A phenylalanine, set on a helix beside a leucine and close to a pair of arginines, was the most distinctive residue of the site studied here. The target was an ERCC4 domain-containing protein from a Thermoleophilaceae bacterium, possibly a single domain of it, and the binder was a 63-residue minibinder. All structures and effects on binding were computed rather than measured.

Target sequence: MDTRERYPYRFAGRPVERPRVALPAGDYAVRDGDRVVAAVERKTLENFATSAVDGSIGLQMTELATLEAAAVVVEGRYSELFKLERVEAGFVPELVARLQVRHPGVPIVFAESRKLAEEWTYRFLARASVELGTGL

Starting binder sequence: MSEYVKYLIRMAKKNSKELVELLKKGLKTPRDKLIARYLYDEAIDYGRSALRDAIEEEERRRR

In silico complex, binder last:
């Protein structure tokens, strides 16, 4: 599992921190003291498809599921998974269905673009921070 | 046998092998236990899915 971040999102002055310590999973996090309570794993469409086929995303999602709020954010559209050149059209979509059903607490979000993935991630983590502050 | 069933079989073998190797090394940390449970659950699910799909494919073939 890759715990390093190569292309950090920009959050336009908003208070979301990229942790300095290695996470069990995910690229962006919200903390409560020393405890990581929410995280998002960022994937390009190609990296997501590769990790679905080789199975590595499953372990990542298992680790994310230990957190109070977590998600996988894909920088692309679900429809693009049907157009991958190296596999039959329905192959990866079937794996996505399997992943989601087996990990119902960790949504896979197809955010369409890098910009929208950054926006979705910020809103998700900001809301998680509010919910943890209120005990919800 | 379809490519999907071949894939499911390959994944069942992969997860089973990784589980066995982890057990031989020993479960030393809480994370080792998490990974072992994950590998077990995946191996079982891939194997079950491969069996189900293989039976279904054979039944279509037999008419």
């Amino acid at each position: 599992m890759d715990t390093r971040e190569r292309y950090p999102y920009r959050f336009a002055g908003r208070p979301v921190e990229r942790p300095r310590v290695a996470l069990p999973a995910g690229d962006y996090a919200v903390r409560d003291g020393d405890r990581v309570v929410a995280a998002v794993e960022r994937k390009t469409l190609e990296n997501f498809a590769t990790s679905a086929v080789d199975g590595s995303i499953g372990l990542q999602m298992t680790e994310l599921a230990t957190l109070e709020a977590a998600a996988v954010v894909v920088e692309g559209r679900y429809s693009e998974l049907f157009k991958l050149e190296r596999v039959e059209a329905g192959f990866v979509p079937e794996l996505v269905a399997r992943l989601q059903v087996r990990h119902p607490g960790v949504p896979i979000v197809f955010a369409e673009s890098r910009k929208l993935a950054e926006e979705w991630t910020y809103r998700f983590l900001a809301r998680a921070s509010v919910e943890l502050g209120t005990g919800l | 046998m379809s490519e999907y069933v071949k894939y499911l079989i390959r994944m069942a073998k992969k997860n089973s092998k990784e589980l066995v190797e982890l057990l031989k090394k020993g479960l030393k940390t809480p994370r080792d236990k998490l990974i072992a449970r994950y590998l077990y659950d995946e191996a079982i699910d891939y194997g079950r899915s491969a069996l189900r799909d293989a039976i279904e494919e054979e039944e279509r073939r037999r008419r």

The binder's first helix laid Tyr4 and Tyr7 against that phenylalanine, target Phe91. Its second helix ran from target Glu63 and Thr66, past Leu59, to Arg98 and Arg102. Mutations were made only in the binder, and each mutant was compared with the reference, the best design up to that point.

The first mutant combined lysine 14 to glutamate, leucine 34 to alanine and aspartate 45 to glutamate, and was predicted to be very harmful. No reliable complex emerged. Lys14 had hydrogen-bonded to the backbone of target Asp54, Leu34 had rested on target Thr62, Glu63 and Thr66, and Asp45 had paired with the target arginines. Charge reversal near an aspartate and a shortened hydrophobic side chain were both plausible causes.

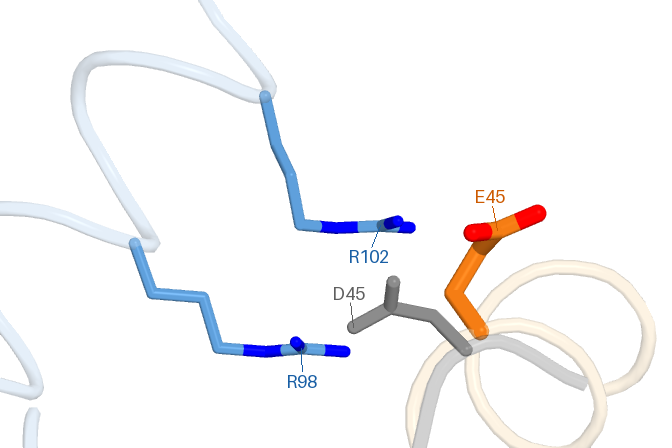
Aspartate 45 to glutamate beside target Arg98 and Arg102, with the old side chain gray, the new one orange and target residues blue. Throughout, dashed lines are the polar contacts of just the one model drawn; the discussion ignores those that don't recur across predictions.

Lysine 14 to serine, leucine 34 to arginine and tyrosine 46 to serine gave a large predicted loss, again without a dependable binding mode. Serine was probably too short to replace either Lys14 or Tyr46, which had both packed against and hydrogen-bonded to target Arg98.

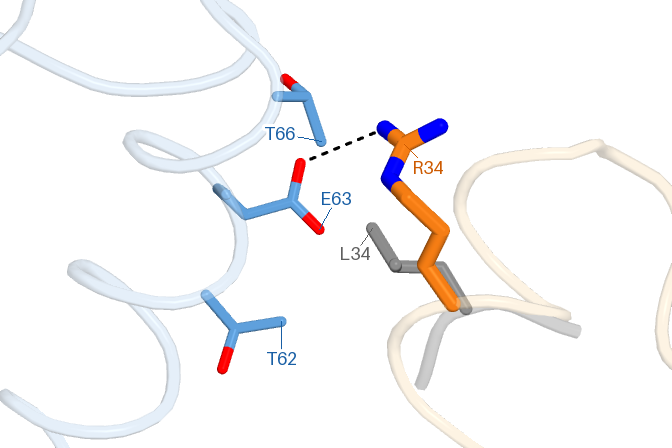
Leucine 34 to arginine near target Thr62, Glu63 and Thr66.

With tyrosine 7 to tryptophan, leucine 34 to glutamine and tyrosine 38 to tryptophan, the design underperformed in silico. Trp7 preserved the tyrosine's hydrogen bond to the target Val53 backbone and its packing on Val53, Phe91 and Leu95, but Gln34 made no lasting contact. Trp38 lay against target Thr62 and Glu63, giving up Tyr38's hydrogen bonds to the backbone of target Gly55 and Leu59. The binder shifted, perhaps to accommodate the larger rings, and Glu42 and Tyr46 lost their polar links to target Arg98.

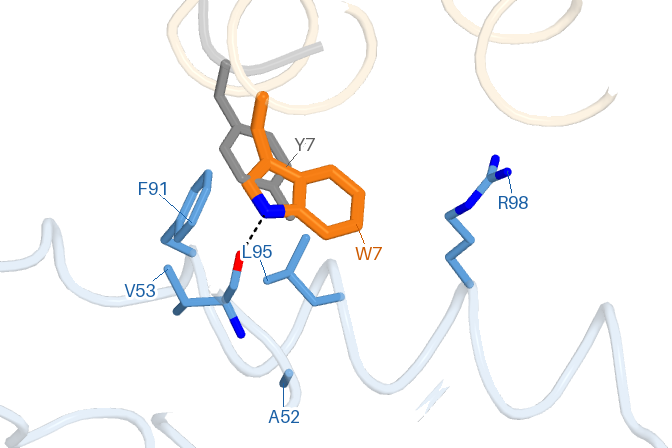
Tyrosine 7 to tryptophan among target Val53, Phe91 and Leu95.

A mutant carrying tyrosine 4 to aspartate, glutamate 42 to aspartate and tyrosine 46 to phenylalanine was expected to be a much weaker binder. It could not be placed with confidence. Asp4 put a charge where a ring had met target Phe91 and Glu94, Asp42 shortened an acid that had bridged target Arg98 and Arg102, and Phe46 lacked a hydroxyl to offer Arg98.

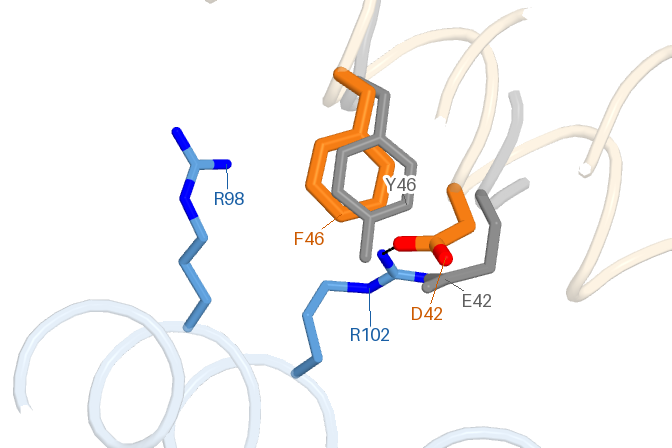
Glutamate 42 to aspartate and tyrosine 46 to phenylalanine beside target Arg98 and Arg102.

Arginine 31 to tyrosine, isoleucine 35 to glutamine and aspartate 41 to asparagine made the design far less likely to bind, by the model, and left its position uncertain. Removing the salt bridge from Arg31 to target Glu63 may have contributed. Ile35 had only grazed target Leu59, and Asp41 had met target Arg102 through a backbone hydrogen bond, so the earlier contacts said little about these mutations.

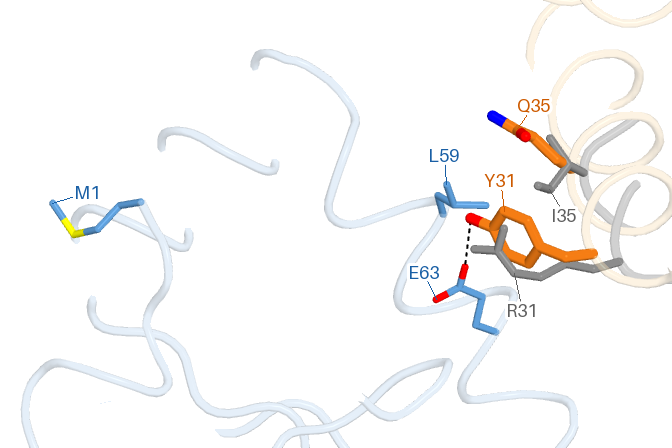
Arginine 31 to tyrosine and isoleucine 35 to glutamine near target Leu59 and Glu63.

The combination of lysine 14 to glutamate, tyrosine 38 to arginine and tyrosine 46 to lysine was predicted to be strongly harmful. No credible arrangement was found. Arg38 replaced a ring seated on target Gly58, Leu59 and Thr62, while Glu14 and Lys46 may have been repelled by target Asp54 and Arg98, respectively.

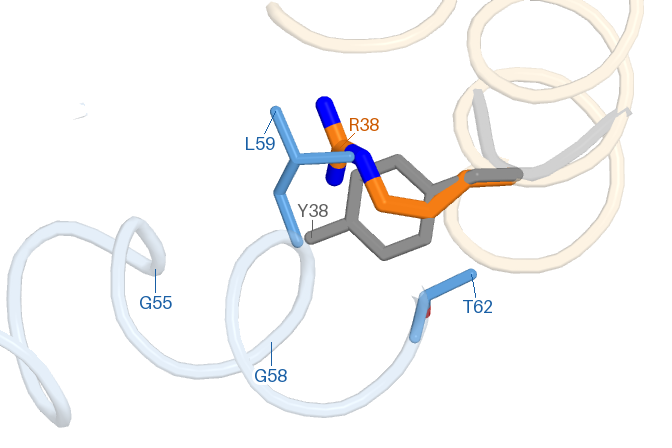
Tyrosine 38 to arginine, superposed on the reference complex, with target Gly55, Gly58, Leu59 and Thr62.

Lysine 14 to asparagine, arginine 31 to methionine and leucine 34 to methionine underperformed severely in silico, with no settled interface. Although Met34 remained hydrophobic, the mutant removed the positive charges facing target Asp54 and Glu63, which may have weakened its attraction to these acidic residues.

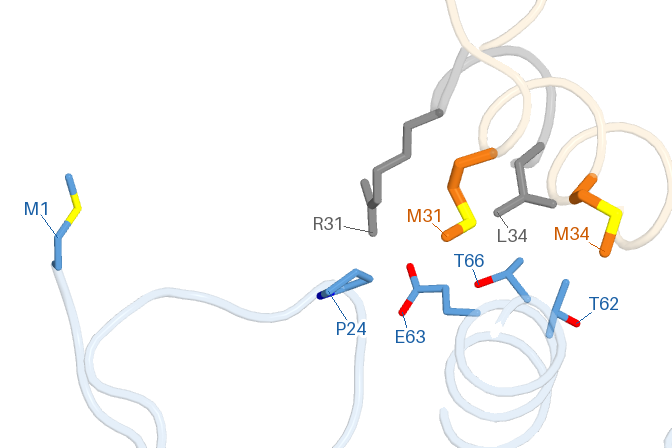
Leucine 34 to methionine and arginine 31 to methionine near target Thr62, Glu63 and Thr66.

For tyrosine 38 to isoleucine, aspartate 41 to valine and aspartate 45 to serine, the predicted loss was large. The model offered no trustworthy complex. Isoleucine could not reproduce the side-chain hydrogen bonding of Tyr38, and the other mutations withdrew negative charge near target Arg102. Isoleucine and valine, being branched close to the backbone, may also have suited the helix poorly.

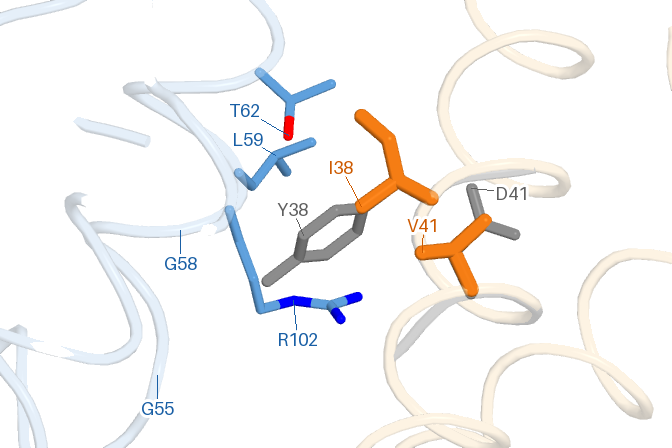
Tyrosine 38 to isoleucine and aspartate 41 to valine, overlaid on the reference complex, near target Leu59, Thr62 and Arg102.

Tyrosine 7 to phenylalanine, methionine 11 to asparagine and aspartate 45 to tryptophan yielded what was expected to be a weaker binder. Phe7 retained its packing but lost the hydrogen bond to target Val53, and Asn11, like the methionine, only brushed the target. Trp45 traded ionic contacts for packing on target Leu95 and Arg98, and Tyr46 lost its hold on that arginine. New salt bridges, from Arg10 to target Glu88 and Asp41 to target Arg102, apparently did not compensate.

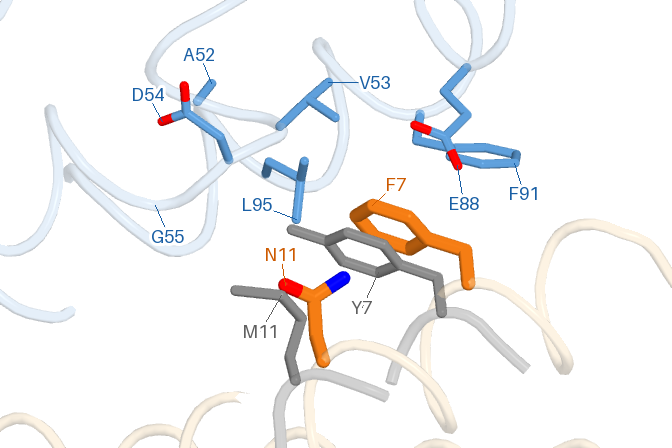
Tyrosine 7 to phenylalanine and methionine 11 to asparagine near target Val53, Phe91 and Leu95.

Threonine 29 to serine, tyrosine 38 to histidine and aspartate 45 to serine gave a predicted gain, and all were carried forward in a new reference. Loop residue 29 made no stable contact in either form. His38 kept the packing on target Gly58, Leu59 and Thr62 and the hydrogen bond to the Leu59 backbone, while exchanging the bond to Gly55 for one to Thr62. A compact polar ring thus seemed to suit this patch. Ser45 replaced the salt bridges to target Arg98 and Arg102 with hydrogen bonds, so a charge was not essential there. Since Ser45 had also appeared in the preceding isoleucine 38 mutant, its value could not be separated from that of its partners.

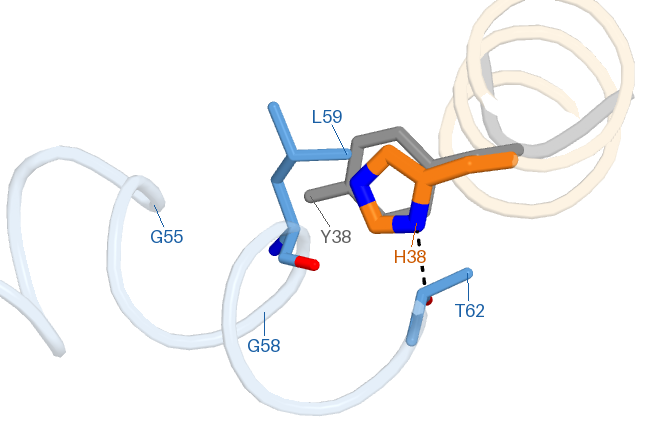
Tyrosine 38 to histidine against target Gly55, Gly58, Leu59 and Thr62.

Methionine 11 to phenylalanine, serine 45 to arginine and tyrosine 46 to histidine left the design much less likely to bind, by the model. Its placement was unresolved. Arg45 brought positive charge to the target arginines that serine had hydrogen-bonded, His46 shortened the reach toward target Arg98, and Phe11 may have crowded target Val53 to Gly55.

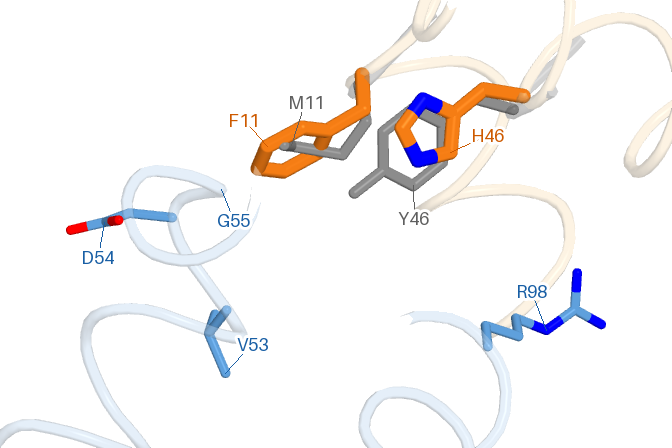
Methionine 11 to phenylalanine and tyrosine 46 to histidine with target Val53, Asp54, Gly55 and Arg98.

The mutant with tyrosine 4 to phenylalanine, isoleucine 35 to valine and arginine 52 to histidine outperformed the reference in silico and replaced it. Phe4 still lay on target Phe91 and Glu94 and now also reached Leu95, consistent with a preference for a nonpolar ring. Val35 skimmed target Leu59 as isoleucine had, and binder residue 52 formed no persistent contact before or after. Phe4 offered the most visible explanation, although it was not tested alone.

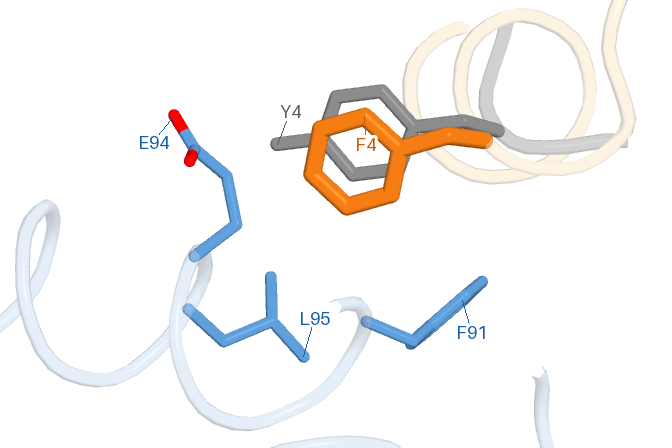
Tyrosine 4 to phenylalanine against target Phe91, Glu94 and Leu95.

Tyrosine 7 to lysine, leucine 34 to valine and aspartate 41 to leucine were together predicted to be very harmful, and produced no convincing complex. Tyr7 had by now hydrogen-bonded to the backbone of target Ala52 as well as Val53, and lysine was probably a poor substitute on its hydrophobic patch. Val34 had less reach toward target Thr62 and Thr66, and Leu41 removed an acid near target Arg102.

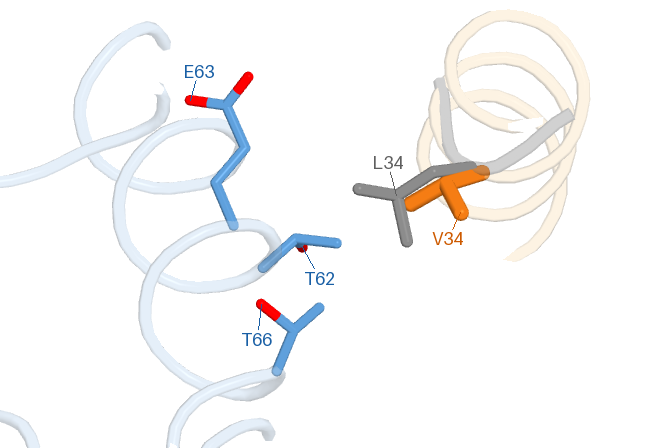
Leucine 34 to valine, superposed on the reference complex, beside target Thr62, Glu63 and Thr66.

A large predicted loss followed glutamate 3 to lysine, glutamate 42 to aspartate and serine 45 to alanine. Lys3 made only a glancing contact with target Glu88. The shorter Asp42 paired with target Arg102 but no longer Arg98, Ala45 kept the serine's packing without its hydrogen bonds, and Tyr46 disengaged from Arg98. Binder Phe4 and Asp53 picked up contacts with that arginine, but seemingly could not replace the original network.

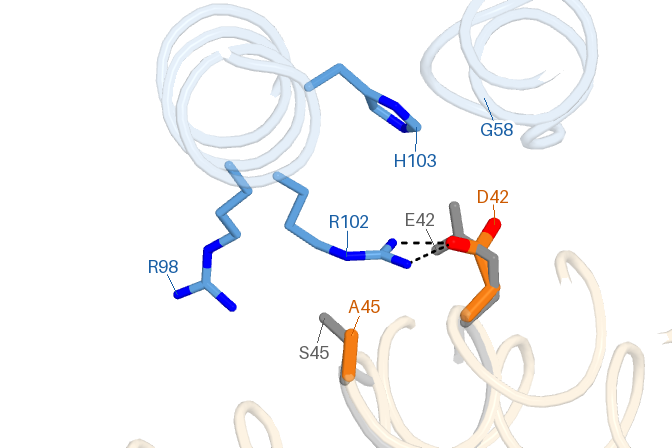
Glutamate 42 to aspartate and serine 45 to alanine near target Arg98 and Arg102.

With glutamate 3 to phenylalanine, phenylalanine 4 to isoleucine and tyrosine 46 to glutamine, the design was expected to be a far weaker binder. No firm orientation was obtained. The mutant lacked the rings that had covered target Phe91 and Arg98, and a ring at position 3, previously without a steady contact, evidently did not make up for them.

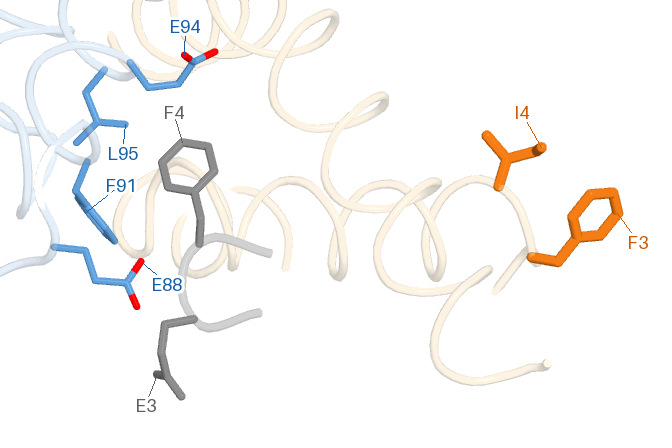
Phenylalanine 4 to isoleucine and glutamate 3 to phenylalanine, overlaid on the reference complex, near target Phe91, Glu94 and Leu95.

Leucine 34 to alanine, aspartate 41 to valine and glutamate 42 to lysine greatly underperformed in silico, leaving no reliable interface to inspect. Ala34 probably gave up packing around target Thr62, while Val41 and Lys42 turned an acidic stretch facing the target arginines into a positive one.

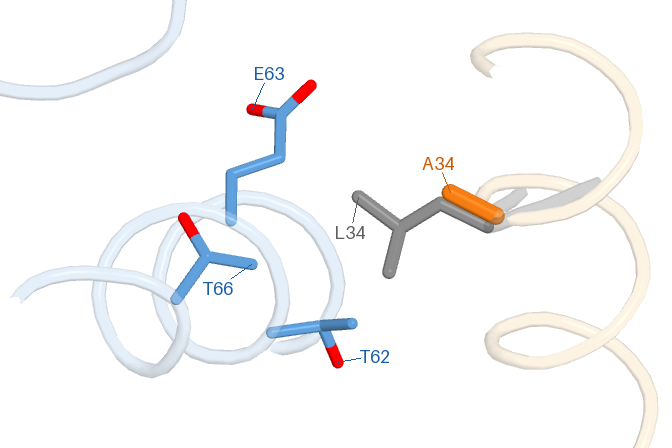
Leucine 34 to alanine, superposed on the reference complex, beside target Thr62, Glu63 and Thr66.

After glutamate 3 to tyrosine, histidine 38 to serine and glutamate 42 to tyrosine, binding was far less likely, by the model. Tyr3 gained packing on target Phe91, but Ser38 held only Thr62, abandoning target Gly58 and Leu59. Tyr42 exchanged its salt bridges for packing on target Gly58 and Arg102 and a hydrogen bond to His103. The binder moved, and Ser45 and Tyr46 lost their hydrogen bonds to target Arg98, suggesting that the added rings were worth less than the contacts displaced.

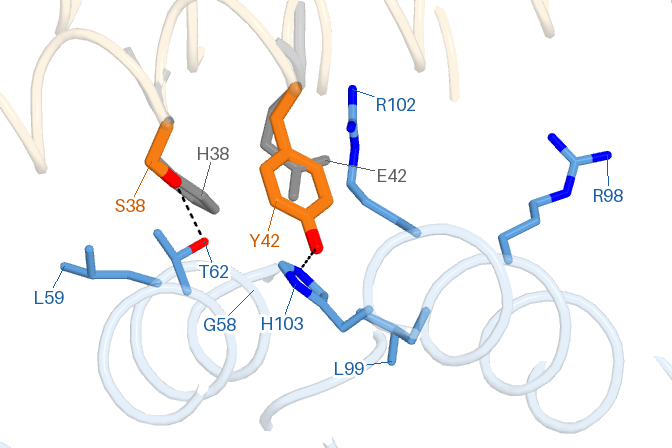
Glutamate 42 to tyrosine and histidine 38 to serine among target Gly58, Leu59, Thr62, Arg102 and His103.

Tyrosine 7 to isoleucine, glutamate 42 to asparagine and tyrosine 46 to isoleucine brought a large predicted loss and no well-defined complex. The isoleucine side chains could not hydrogen-bond to the target backbone or Arg98 as the tyrosines had, and Asn42 lacked the length and charge of glutamate.

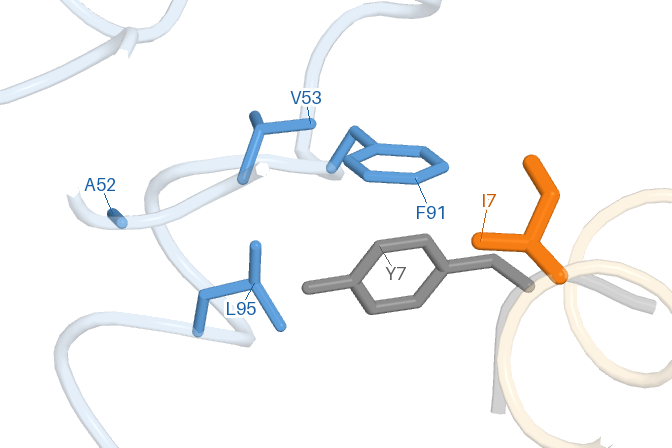
Tyrosine 7 to isoleucine, overlaid on the reference complex, among target Ala52, Val53, Phe91 and Leu95.

The best design overall was the twelfth mutant, which carried Phe4, Ser29, Val35, His38, Ser45 and His52. Its interface was modelled with confidence, and it was expected to be a much stronger binder than the starting design.

Final binder sequence: MSEFVKYLIRMAKKNSKELVELLKKGLKSPRDKLVARHLYDEAISYGRSALHDAIEEEERRRR

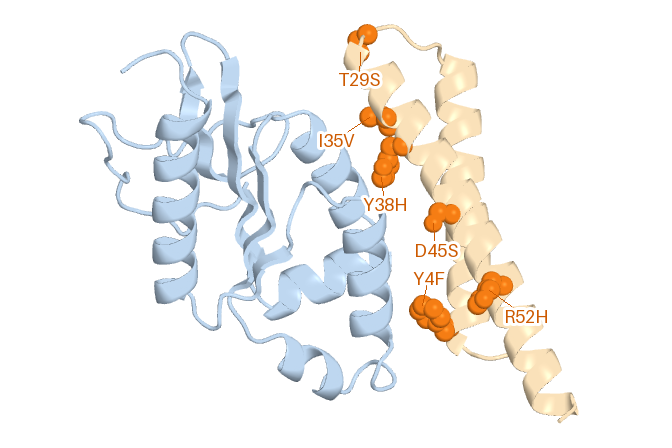
The final complex, with the target pale blue, the binder pale orange and side chains that differ from the start as orange spheres.

Because mutations always came in groups, the preferences of individual positions remained inferences. On the first helix, the predictions favored Phe4 over target Phe91 and Leu95, Tyr7 to combine packing with hydrogen bonds to the target Ala52 and Val53 backbone, and Lys14 near target Asp54. On the second, they favored Arg31 opposite target Glu63, Leu34 against target Thr62 and Thr66, and a compact, hydrogen-bonding ring, His38, over target Gly58, Leu59 and Thr62. Target Arg98 and Arg102 were best served by Asp41, the long acid Glu42, the small polar Ser45 and the ring and hydroxyl of Tyr46. The predictions disfavored designs that placed positive charge opposite these arginines, shortened Leu34 or Glu42, stripped the rings from positions 4, 7, 38 or 46, or added bulk at the expense of existing hydrogen bonds.